# Fitting a minibinder to a clostridial cytidine deaminase

The surface we are looking at belongs to cytidine deaminase from Clostridia. It runs from a helix bearing charged side chains, across a largely nonpolar patch of prolines and aromatic rings, to a charged turn between strands. A 70-residue helical minibinder covers it. Every structure and outcome here is a computer model's prediction, with no experiment behind it.

Here is the target: MKGIGDRELLLKAREAARMAYAPYSGFPVGAALLASSGLIFPGCNIENASYGLTVCAERVALFRAVSSGERELVKLALWAPVPCWPCGACLQCLAEFAPGLRIVRQGEKGELQEKGLGELLTAAFSLQCPPGGCI

And here is our starting binder: GEYERETRRNIRELRRLLREVERRGASEDLVERLRFYIENFRESFEEGFFSPRSMRGIYRFIRRLLRAAL

Folding the sequences together gives this model.
């Protein structure tokens, strides 16, 4: 049904990186987020001169998916010129919506690597934050 | 054009730096990772995948990694 393979999803993440706005780092990153609907939401990093306002590729993809009404997110591909996993902040944002998310990237020798979101978060980095919090 | 010649020179420079990193005794794992980054850069260039601005940014990033490894 959802026939896209991990390599194809990763290529879509790479394609998304073409649109990166990274004048400060020069480091384009792309993400492709697959929803259970089969729709794919691309994202790229969008830097700001105030670096705290920079938004990572995976969060851009997440925000596009969620603001389009998607709530069941299956897999995220992340592409960068130097392979990376999402940072802790981005993992936390993803975990809010998809704690079982699978994350794929290209490894240092070109192989596909896949990890679960929970594997990337430490056991001490619990997702037991009170629901709702102060919004 | 000029961008293509510039980029080919940059690839040669990155490869030169990698050989120096290797000569100075960097671990095989580090050398293999750095080589892979250079190969990805070259492939992106051959595909015309990224704008020249992005390619120059990626080049500078990889160069910094190589120089830090010396």
């Amino acid at each position: 049904m959802k026939g896209i393979g991990d390599r194809e999803l990763l290529l879509k993440a790479r394609e998304a990186a073409r649109m990166a706005y990274a004048p400060y780092s020069g480091f384009p990153v792309g993400a492709a987020l697959l929803a259970s609907s089969g729709l794919i939401f691309p994202g790229c990093n969008i830097e700001n001169a105030s670096y705290g306002l920079t938004v990572c590729a995976e969060r851009v993809a997440l925000f596009r998916a969620v603001s389009s009404g998607e709530r069941e997110l299956v897999k995220l591909a992340l592409w960068a010129p130097v392979p990376c996993w999402p940072c802790g902040a981005c993992l936390q944002c993803l975990a809010e919506f998809a704690p079982g998310l699978r994350i794929v990237r290209q490894g240092e020798k070109g192989e596909l690597q896949e990890k679960g979101l929970g594997e990337l978060l430490t056991a001490a980095f619990s997702l037991q934050c009170p629901p709702g919090g102060c919004i | 054009g000029e961008y293509e010649r510039e980029t080919r020179r940059n690839i040669r420079e990155l490869r030169r730096l990698l050989r120096e990193v290797e000569r100075r005794g960097a671990s095989e794992d580090l050398v293999e990772r750095l080589r892979f980054y250079i190969e990805n850069f070259r492939e992106s260039f051959e595909e015309g995948f990224f704008s020249p601005r992005s390619m120059r940014g990626i080049y500078r990033f990889i160069r910094r990694l190589l120089r830090a490894a010396l």

The binder meets this surface with its second and third helices and the loop between them. We compare each mutant with the running best, which at first is the starting design.

## Phenylalanine 49 to tyrosine, phenylalanine 50 to leucine, glycine 57 to aspartate

Our first mutant is predicted to be strongly deleterious. In the binder's original loop, Phe49 lies against the target's Arg14, Glu15 and Arg18, while Phe50 nestles among the target's Ala17, Arg18, Pro28 and Trp79. Binder Gly57 only grazes the surface. The mutant has no reliable placement, so we can only infer that leucine underfills its site, or that the added polar groups fit poorly.

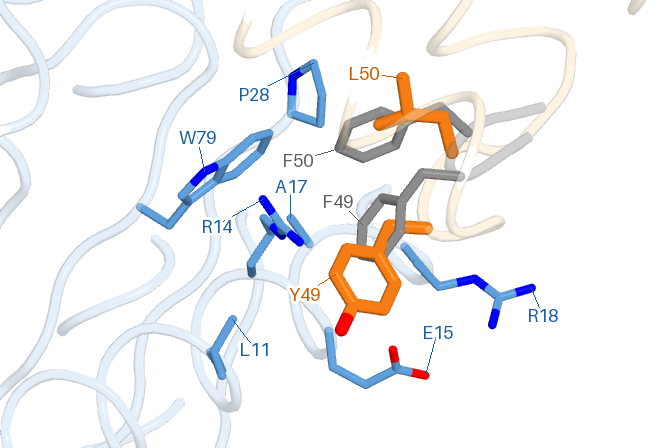
Phenylalanine 49 to tyrosine and phenylalanine 50 to leucine, old side chains gray and new orange, with target residues including Arg14, Arg18 and Trp79 in blue. Each close-up shows one of several predicted models, with close polar atoms joined by dashes; the text follows the consensus of the predictions, so the two can differ.

## Phenylalanine 36 to glutamate, phenylalanine 61 to glutamate

This pair comes out far behind in the prediction. On the binder's second helix, Phe36 covers the target's Gln106, Glu108, Lys109 and Gly110. On the third, Phe61 meets the target's Phe27 and Val82. No convincing complex forms with the glutamates, plausibly because burying a charge where a ring sat means stripping away its water.

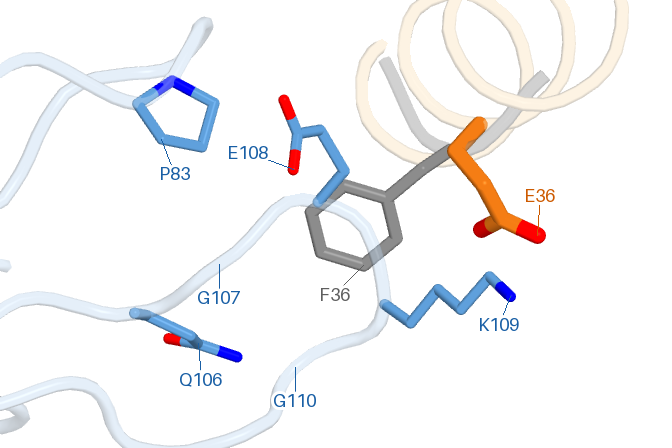
Phenylalanine 36 to glutamate, beside the target's Gln106 through Gly110.

## Phenylalanine 36 to arginine, glutamate 47 to aspartate, phenylalanine 61 to valine

The combination is computed to be unfavorable. It removes the same rings and shortens the binder's Glu47, which forms a salt bridge to the target's Arg14. Aspartate keeps the charge but may lack the reach, although the new contacts are too uncertain to tell us.

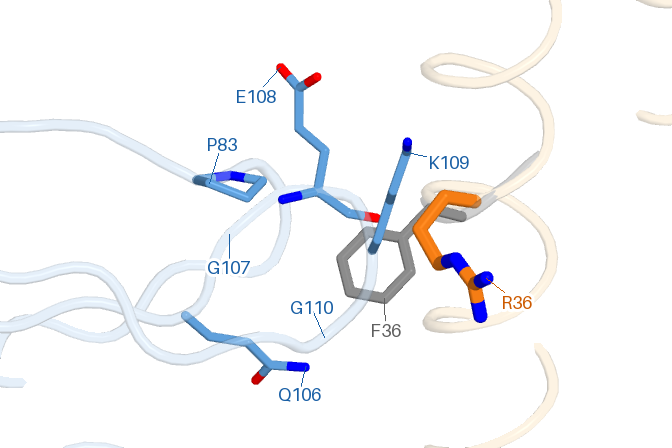
Phenylalanine 36 to arginine, near the target's Glu108 and Lys109.

## Glutamate 32 to arginine, arginine 33 to lysine, isoleucine 58 to leucine

In the prediction, this mutant falls behind. The binder's Glu32 normally pairs with the target's Lys109, and its Arg33 leans on the target's Glu108. Binder Ile58 rests on the target's Pro28 and Pro81 and shares a backbone hydrogen bond with Gly26. We get no dependable new arrangement, but arginine facing lysine suggests repulsion, and leucine's different branching could disturb the packing.

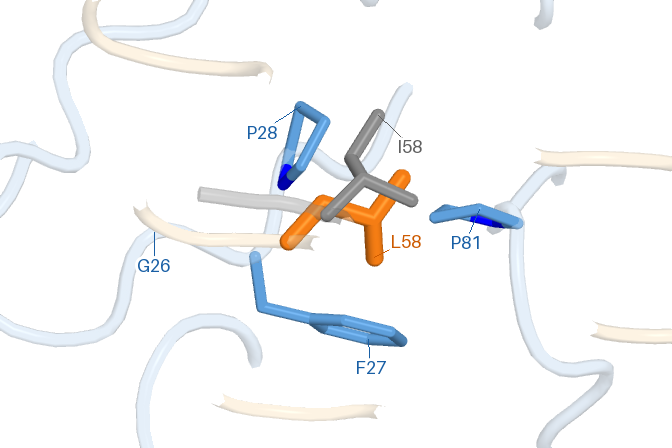
Isoleucine 58 to leucine, with the target's Gly26, Pro28 and Pro81.

## Phenylalanine 36 to proline, tyrosine 37 to aspartate, phenylalanine 50 to leucine

Together these are computed to be highly unfavorable. The binder's Tyr37 lies across the target's Val82, Pro83 and Glu108, and here its ring disappears along with those at positions 36 and 50. The model cannot settle on a complex. Proline, lacking a backbone amide hydrogen, may also distort the second helix.

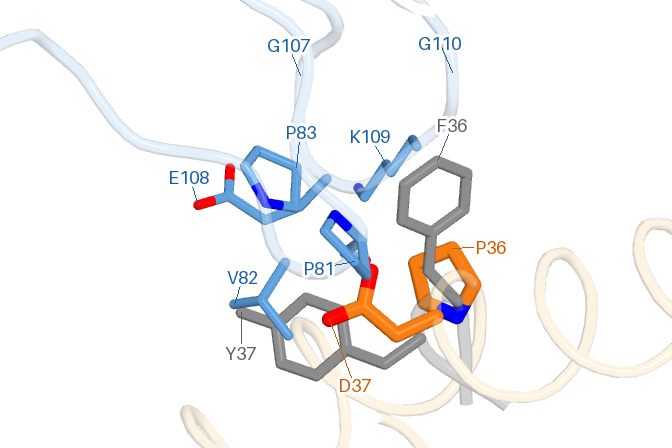
Phenylalanine 36 to proline and tyrosine 37 to aspartate, overlaid on the earlier pose near the target's Val82, Pro83 and Glu108.

## Tyrosine 37 to phenylalanine, asparagine 40 to glutamine, phenylalanine 49 to arginine

The predicted effect is severely deleterious. The binder loses a hydroxyl at 37 and lengthens Asn40, which only brushes the target's Pro81 and Gln106. Its new Arg49 would bring positive charge toward the target's Arg14 and Arg18. That is a reasonable suspect, but the docking is unresolved.

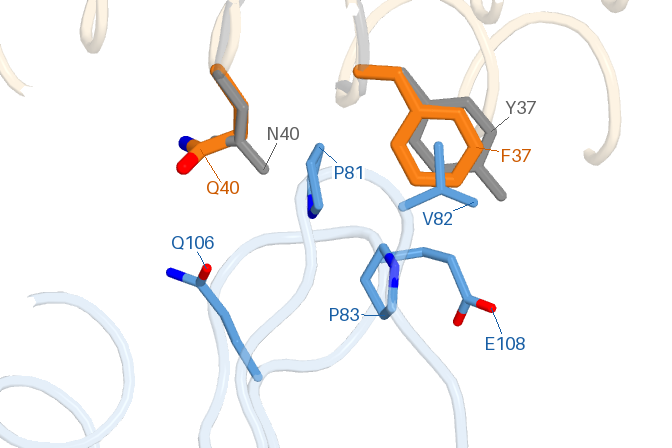
Tyrosine 37 to phenylalanine and asparagine 40 to glutamine, superimposed on the earlier pose by the target's Pro81, Gln106 and Glu108.

## Phenylalanine 36 to methionine, glutamate 47 to arginine, phenylalanine 61 to isoleucine

This mutant trails by a wide margin in the prediction. Binder positions 36 and 61 stay nonpolar but lose their flat faces, and position 47 now offers a like charge to the target's Arg14. Either change could explain why no clear binding geometry emerges.

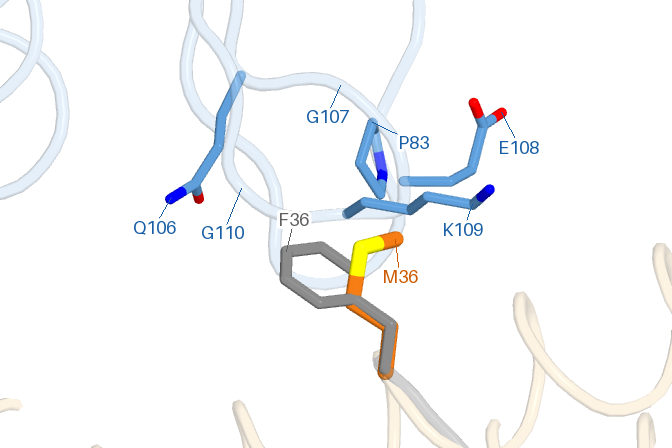
Phenylalanine 36 to methionine, laid onto the earlier pose beside the target's Gln106 through Gly110.

## Tyrosine 37 to methionine, phenylalanine 49 to tryptophan, phenylalanine 50 to methionine

These mutations are predicted to be deleterious. Flexible chains replace the rings that meet the target's Val82 and Trp79, while a bulkier ring must fit along the target's helix. The new contacts are unclear, but the result suggests that shape matters as well as nonpolar character.

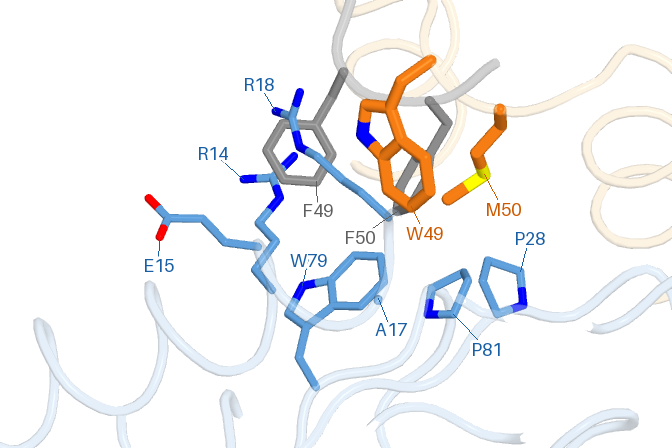
Phenylalanine 49 to tryptophan and phenylalanine 50 to methionine, with the target's Arg14, Arg18 and Trp79.

## Phenylalanine 36 to arginine, glutamate 47 to aspartate

Here the computed outcome is very unfavorable. The ring on the target's turn is gone, the partner of the target's Arg14 is shorter, and the binder finds no definite seat. We saw a smaller loss when valine at 61 accompanied this pair, a difference the contacts do not explain.

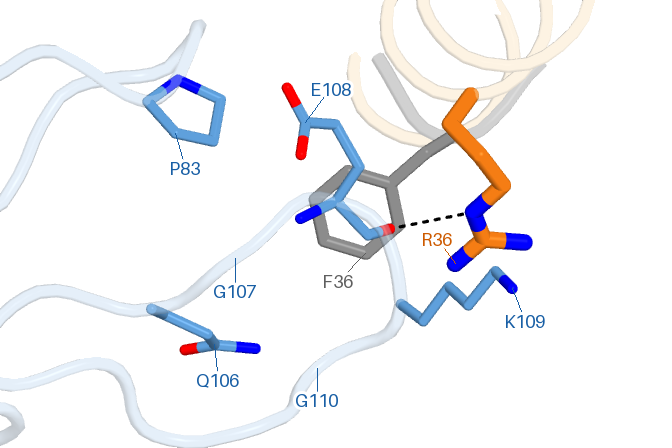
Phenylalanine 36 to arginine, alongside the target's Pro83 and Gln106 through Gly110.

## Glutamate 32 to glutamine, arginine 33 to asparagine, tyrosine 37 to tryptophan

The prediction puts this one behind. Neutral amides replace the binder charges opposite the target's Lys109 and Glu108, and tryptophan needs more room by the target's Val82 and Pro83. Without a trustworthy structure, lost charge pairing and crowding both remain possible.

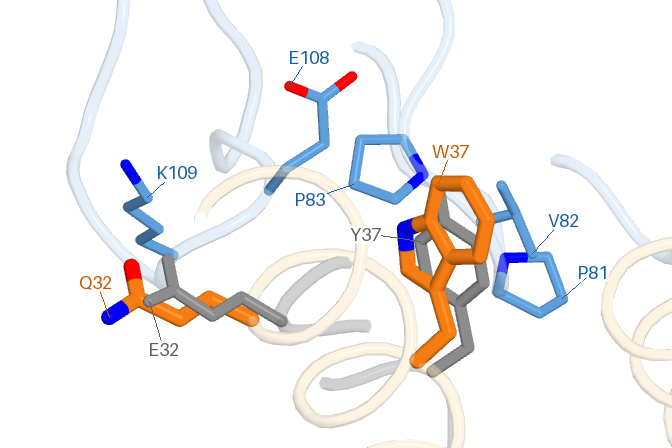
Tyrosine 37 to tryptophan and glutamate 32 to glutamine, near the target's Val82, Glu108 and Lys109.

## Arginine 33 to methionine, isoleucine 58 to methionine, phenylalanine 61 to valine

This set is computed to be unfavorable. The binder gives up a positive charge beside the target's Glu108 and reshapes the face of its third helix. Its position becomes uncertain. Perhaps valine cannot reach the target's Phe27, or methionine fits the target's prolines less snugly.

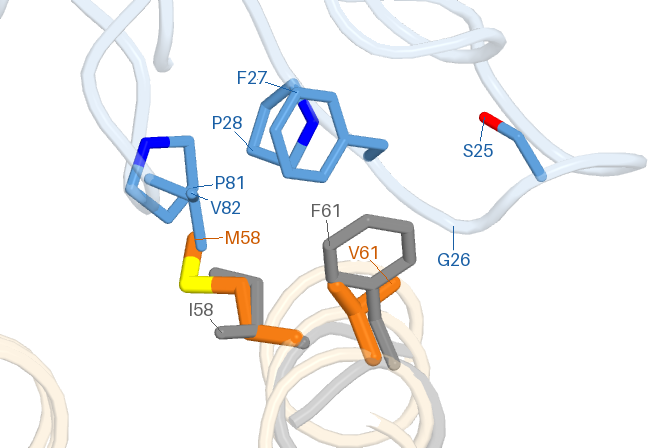
Isoleucine 58 to methionine and phenylalanine 61 to valine, with the target's Phe27, Pro28, Pro81 and Val82.

## Phenylalanine 36 to alanine, phenylalanine 49 to leucine, phenylalanine 50 to asparagine

A strongly deleterious effect is predicted. Rings vanish from both ends of the interface, and the polar Asn50 inherits a site lined by the target's Pro28 and Trp79. No credible complex results, probably because so much packing surface is lost.

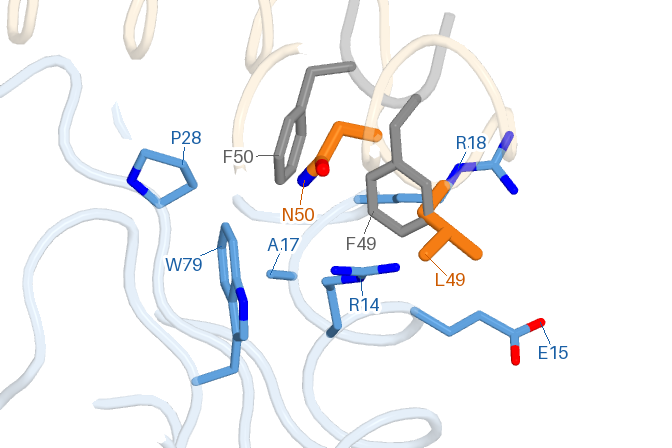
Phenylalanine 49 to leucine and phenylalanine 50 to asparagine, by the target's Arg18, Pro28 and Trp79.

## Serine 44 to histidine, isoleucine 58 to glutamate

This mutant lands far behind in the prediction. The binder's Ser44 originally hydrogen-bonds to the target's Arg14, and its Ile58 covers the target's Pro28 and Pro81. We cannot place the replacements, but proline rings would offer a carboxylate little compensation for burial. The starting design remains the running best.

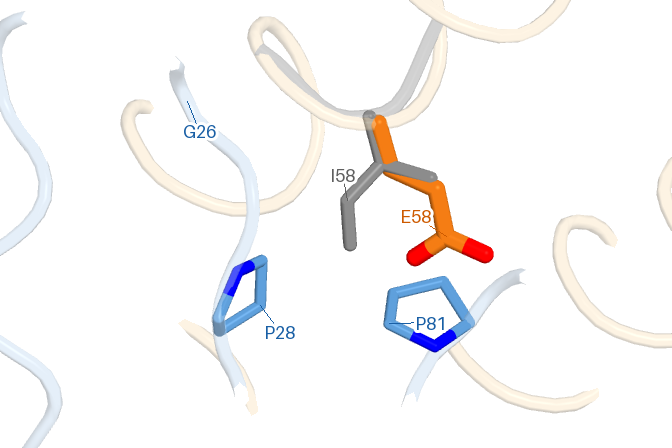
Isoleucine 58 to glutamate, overlaid on the earlier pose with the target's Gly26, Pro28 and Pro81.

## Glycine 1 to serine, asparagine 40 to valine

The pair is predicted to be beneficial. Binder position 1 makes no lasting target contact either way. Where Asn40 skims the target's Pro81 and Gln106, Val40 skims its Trp79 and Pro81, nonpolar neighbors that may suit valine better. Salt bridges also appear from binder Asp29 to target Lys109 and from binder Arg33 to target Glu108. We cannot divide the credit, and both mutations enter the running best.

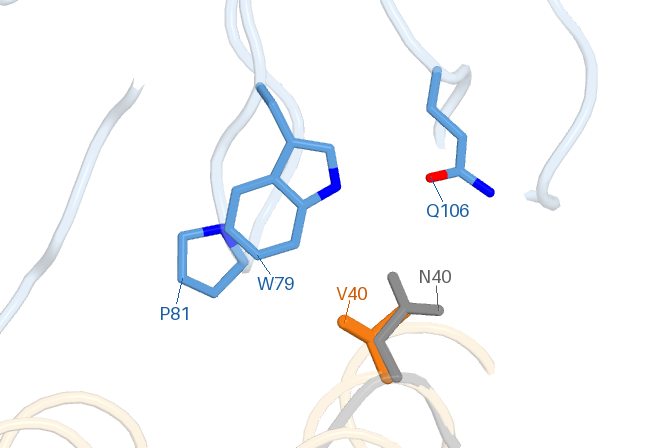
Asparagine 40 to valine, beside the target's Trp79, Pro81 and Gln106.

## Serine 44 to leucine, serine 54 to leucine, phenylalanine 61 to tyrosine

This mutant comes out ahead in the prediction. In the running best, both serines hardly reach the target. Now the binder's Leu44 presses against the target's Trp79, and its Leu54 against the target's Gly26 and Pro28. Binder Tyr61 keeps the old ring's contacts with the target's Phe27 and Val82. Broader nonpolar coverage is a likely explanation, though no mutation is tested alone. We carry all three forward.

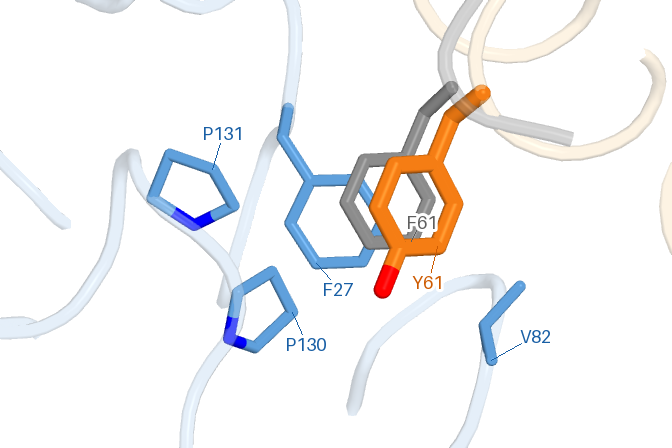
Phenylalanine 61 to tyrosine, with the target's Phe27, Val82, Pro130 and Pro131.

## Glutamate 32 to aspartate, phenylalanine 36 to valine, tyrosine 37 to phenylalanine

These changes are computed to be sharply unfavorable. The binder's Tyr37 by now hydrogen-bonds to the target's Glu108, which a phenylalanine side chain cannot do. Valine would cover less of the turn, and aspartate might fall short of the target's Lys109. These are inferences, since the mutant has no well-defined pose.

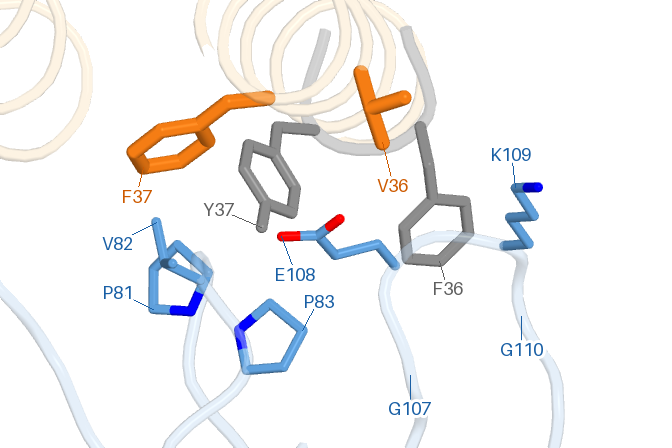
Tyrosine 37 to phenylalanine and phenylalanine 36 to valine, near the target's Pro83, Glu108 and Lys109.

## Tyrosine 37 to isoleucine, valine 40 to methionine, glutamate 47 to aspartate

The prediction leaves this mutant far behind. The binder's Ile37 keeps the target's Val82 but loses Pro83 and the hydrogen bond to Glu108. Binder Asp47 no longer holds the target's Arg14. Elsewhere, binder Glu32 loses its salt bridge to target Lys109, and binder Leu54 leaves target Gly26. The new Met40 does settle on the target's Pro81, apparently too little to compensate.

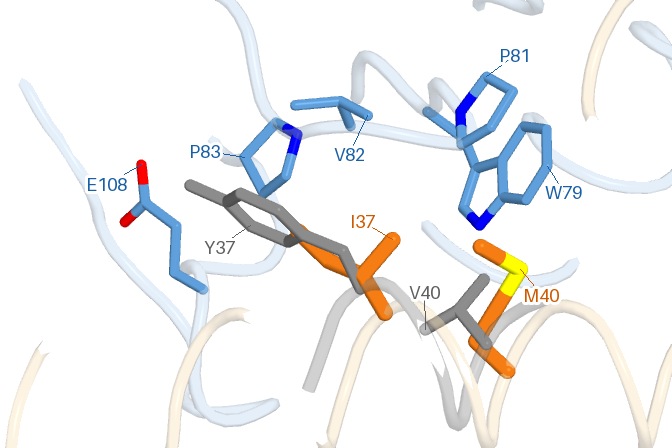
Tyrosine 37 to isoleucine and valine 40 to methionine, with the target's Pro81, Val82 and Glu108.

## Phenylalanine 50 to leucine, leucine 54 to isoleucine, isoleucine 62 to glutamine

This trio is predicted to be highly deleterious. The binder's Phe50 and Leu54 both touch the target's Pro28, so altering them together may loosen that patch. Binder Ile62 scarcely meets the target's Val82, and glutamine there might instead unsettle the binder's own fold. The modelled complex is too doubtful to decide.

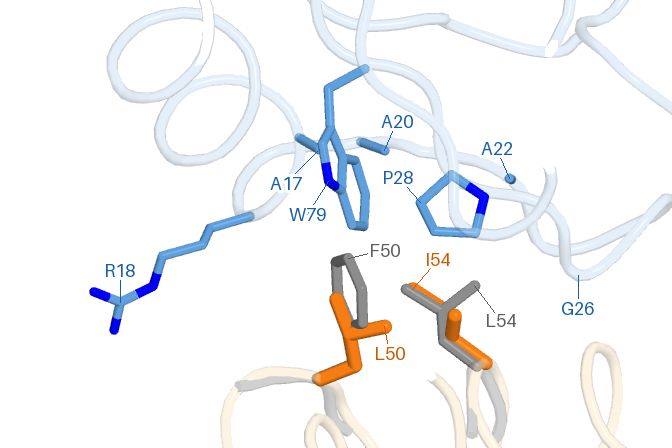
Leucine 54 to isoleucine and phenylalanine 50 to leucine, around the target's Gly26, Pro28 and Trp79.

## Glutamate 4 to aspartate, leucine 34 to phenylalanine, glycine 48 to aspartate

The computed result is favorable, and all three mutations join the running best. They sit in the binder's first helix, second helix and loop, respectively, and none contacts the target consistently before or after. The salt bridge from binder Arg33 to target Glu108 is actually lost. The contacts do not explain this gain, though an effect on the binder's own shape is conceivable.

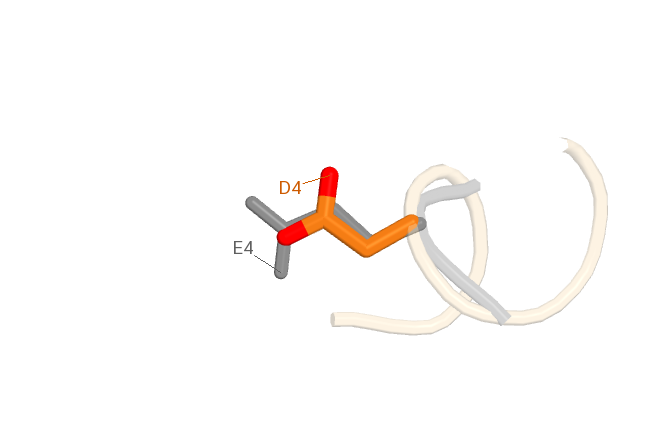
Glutamate 4 to aspartate, with no target residue near enough to draw.

## The resulting binder

That last mutant is our best overall, far ahead of the start in the prediction, with a confidently modelled interface. It carries Ser1, Asp4, Phe34, Val40, Leu44, Asp48, Leu54 and Tyr61.

Its sequence is: SEYDRETRRNIRELRRLLREVERRGASEDLVERFRFYIEVFRELFEEDFFSPRLMRGIYRYIRRLLRAAL

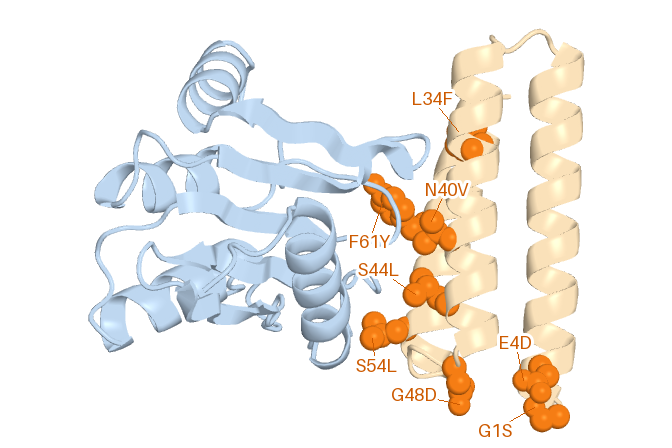
The whole final complex, target pale blue and binder pale orange, with side chains that differ from the start as orange spheres.

So what does this target want? At its turn, the predictions favor the binder's Phe36 as a flat cover, Tyr37 to hydrogen-bond with target Glu108, and the acidic Asp29 and Glu32 to pair with target Lys109. At its helix, they favor the binder's Phe49 and Phe50 rings, with Glu47 long enough to reach target Arg14.

Between those ends, the predictions favor nonpolar coverage: binder Val40 on target Pro81, Leu44 on target Trp79, Leu54 and Ile58 around target Pro28, and an aromatic ring at 61 against target Phe27 and Val82. They disfavor shrinking the interface rings, placing charges on the nonpolar patch, and shortening or reversing the acidic partners. Because every mutant combines mutations, these preferences are firmer as a pattern than at any single position.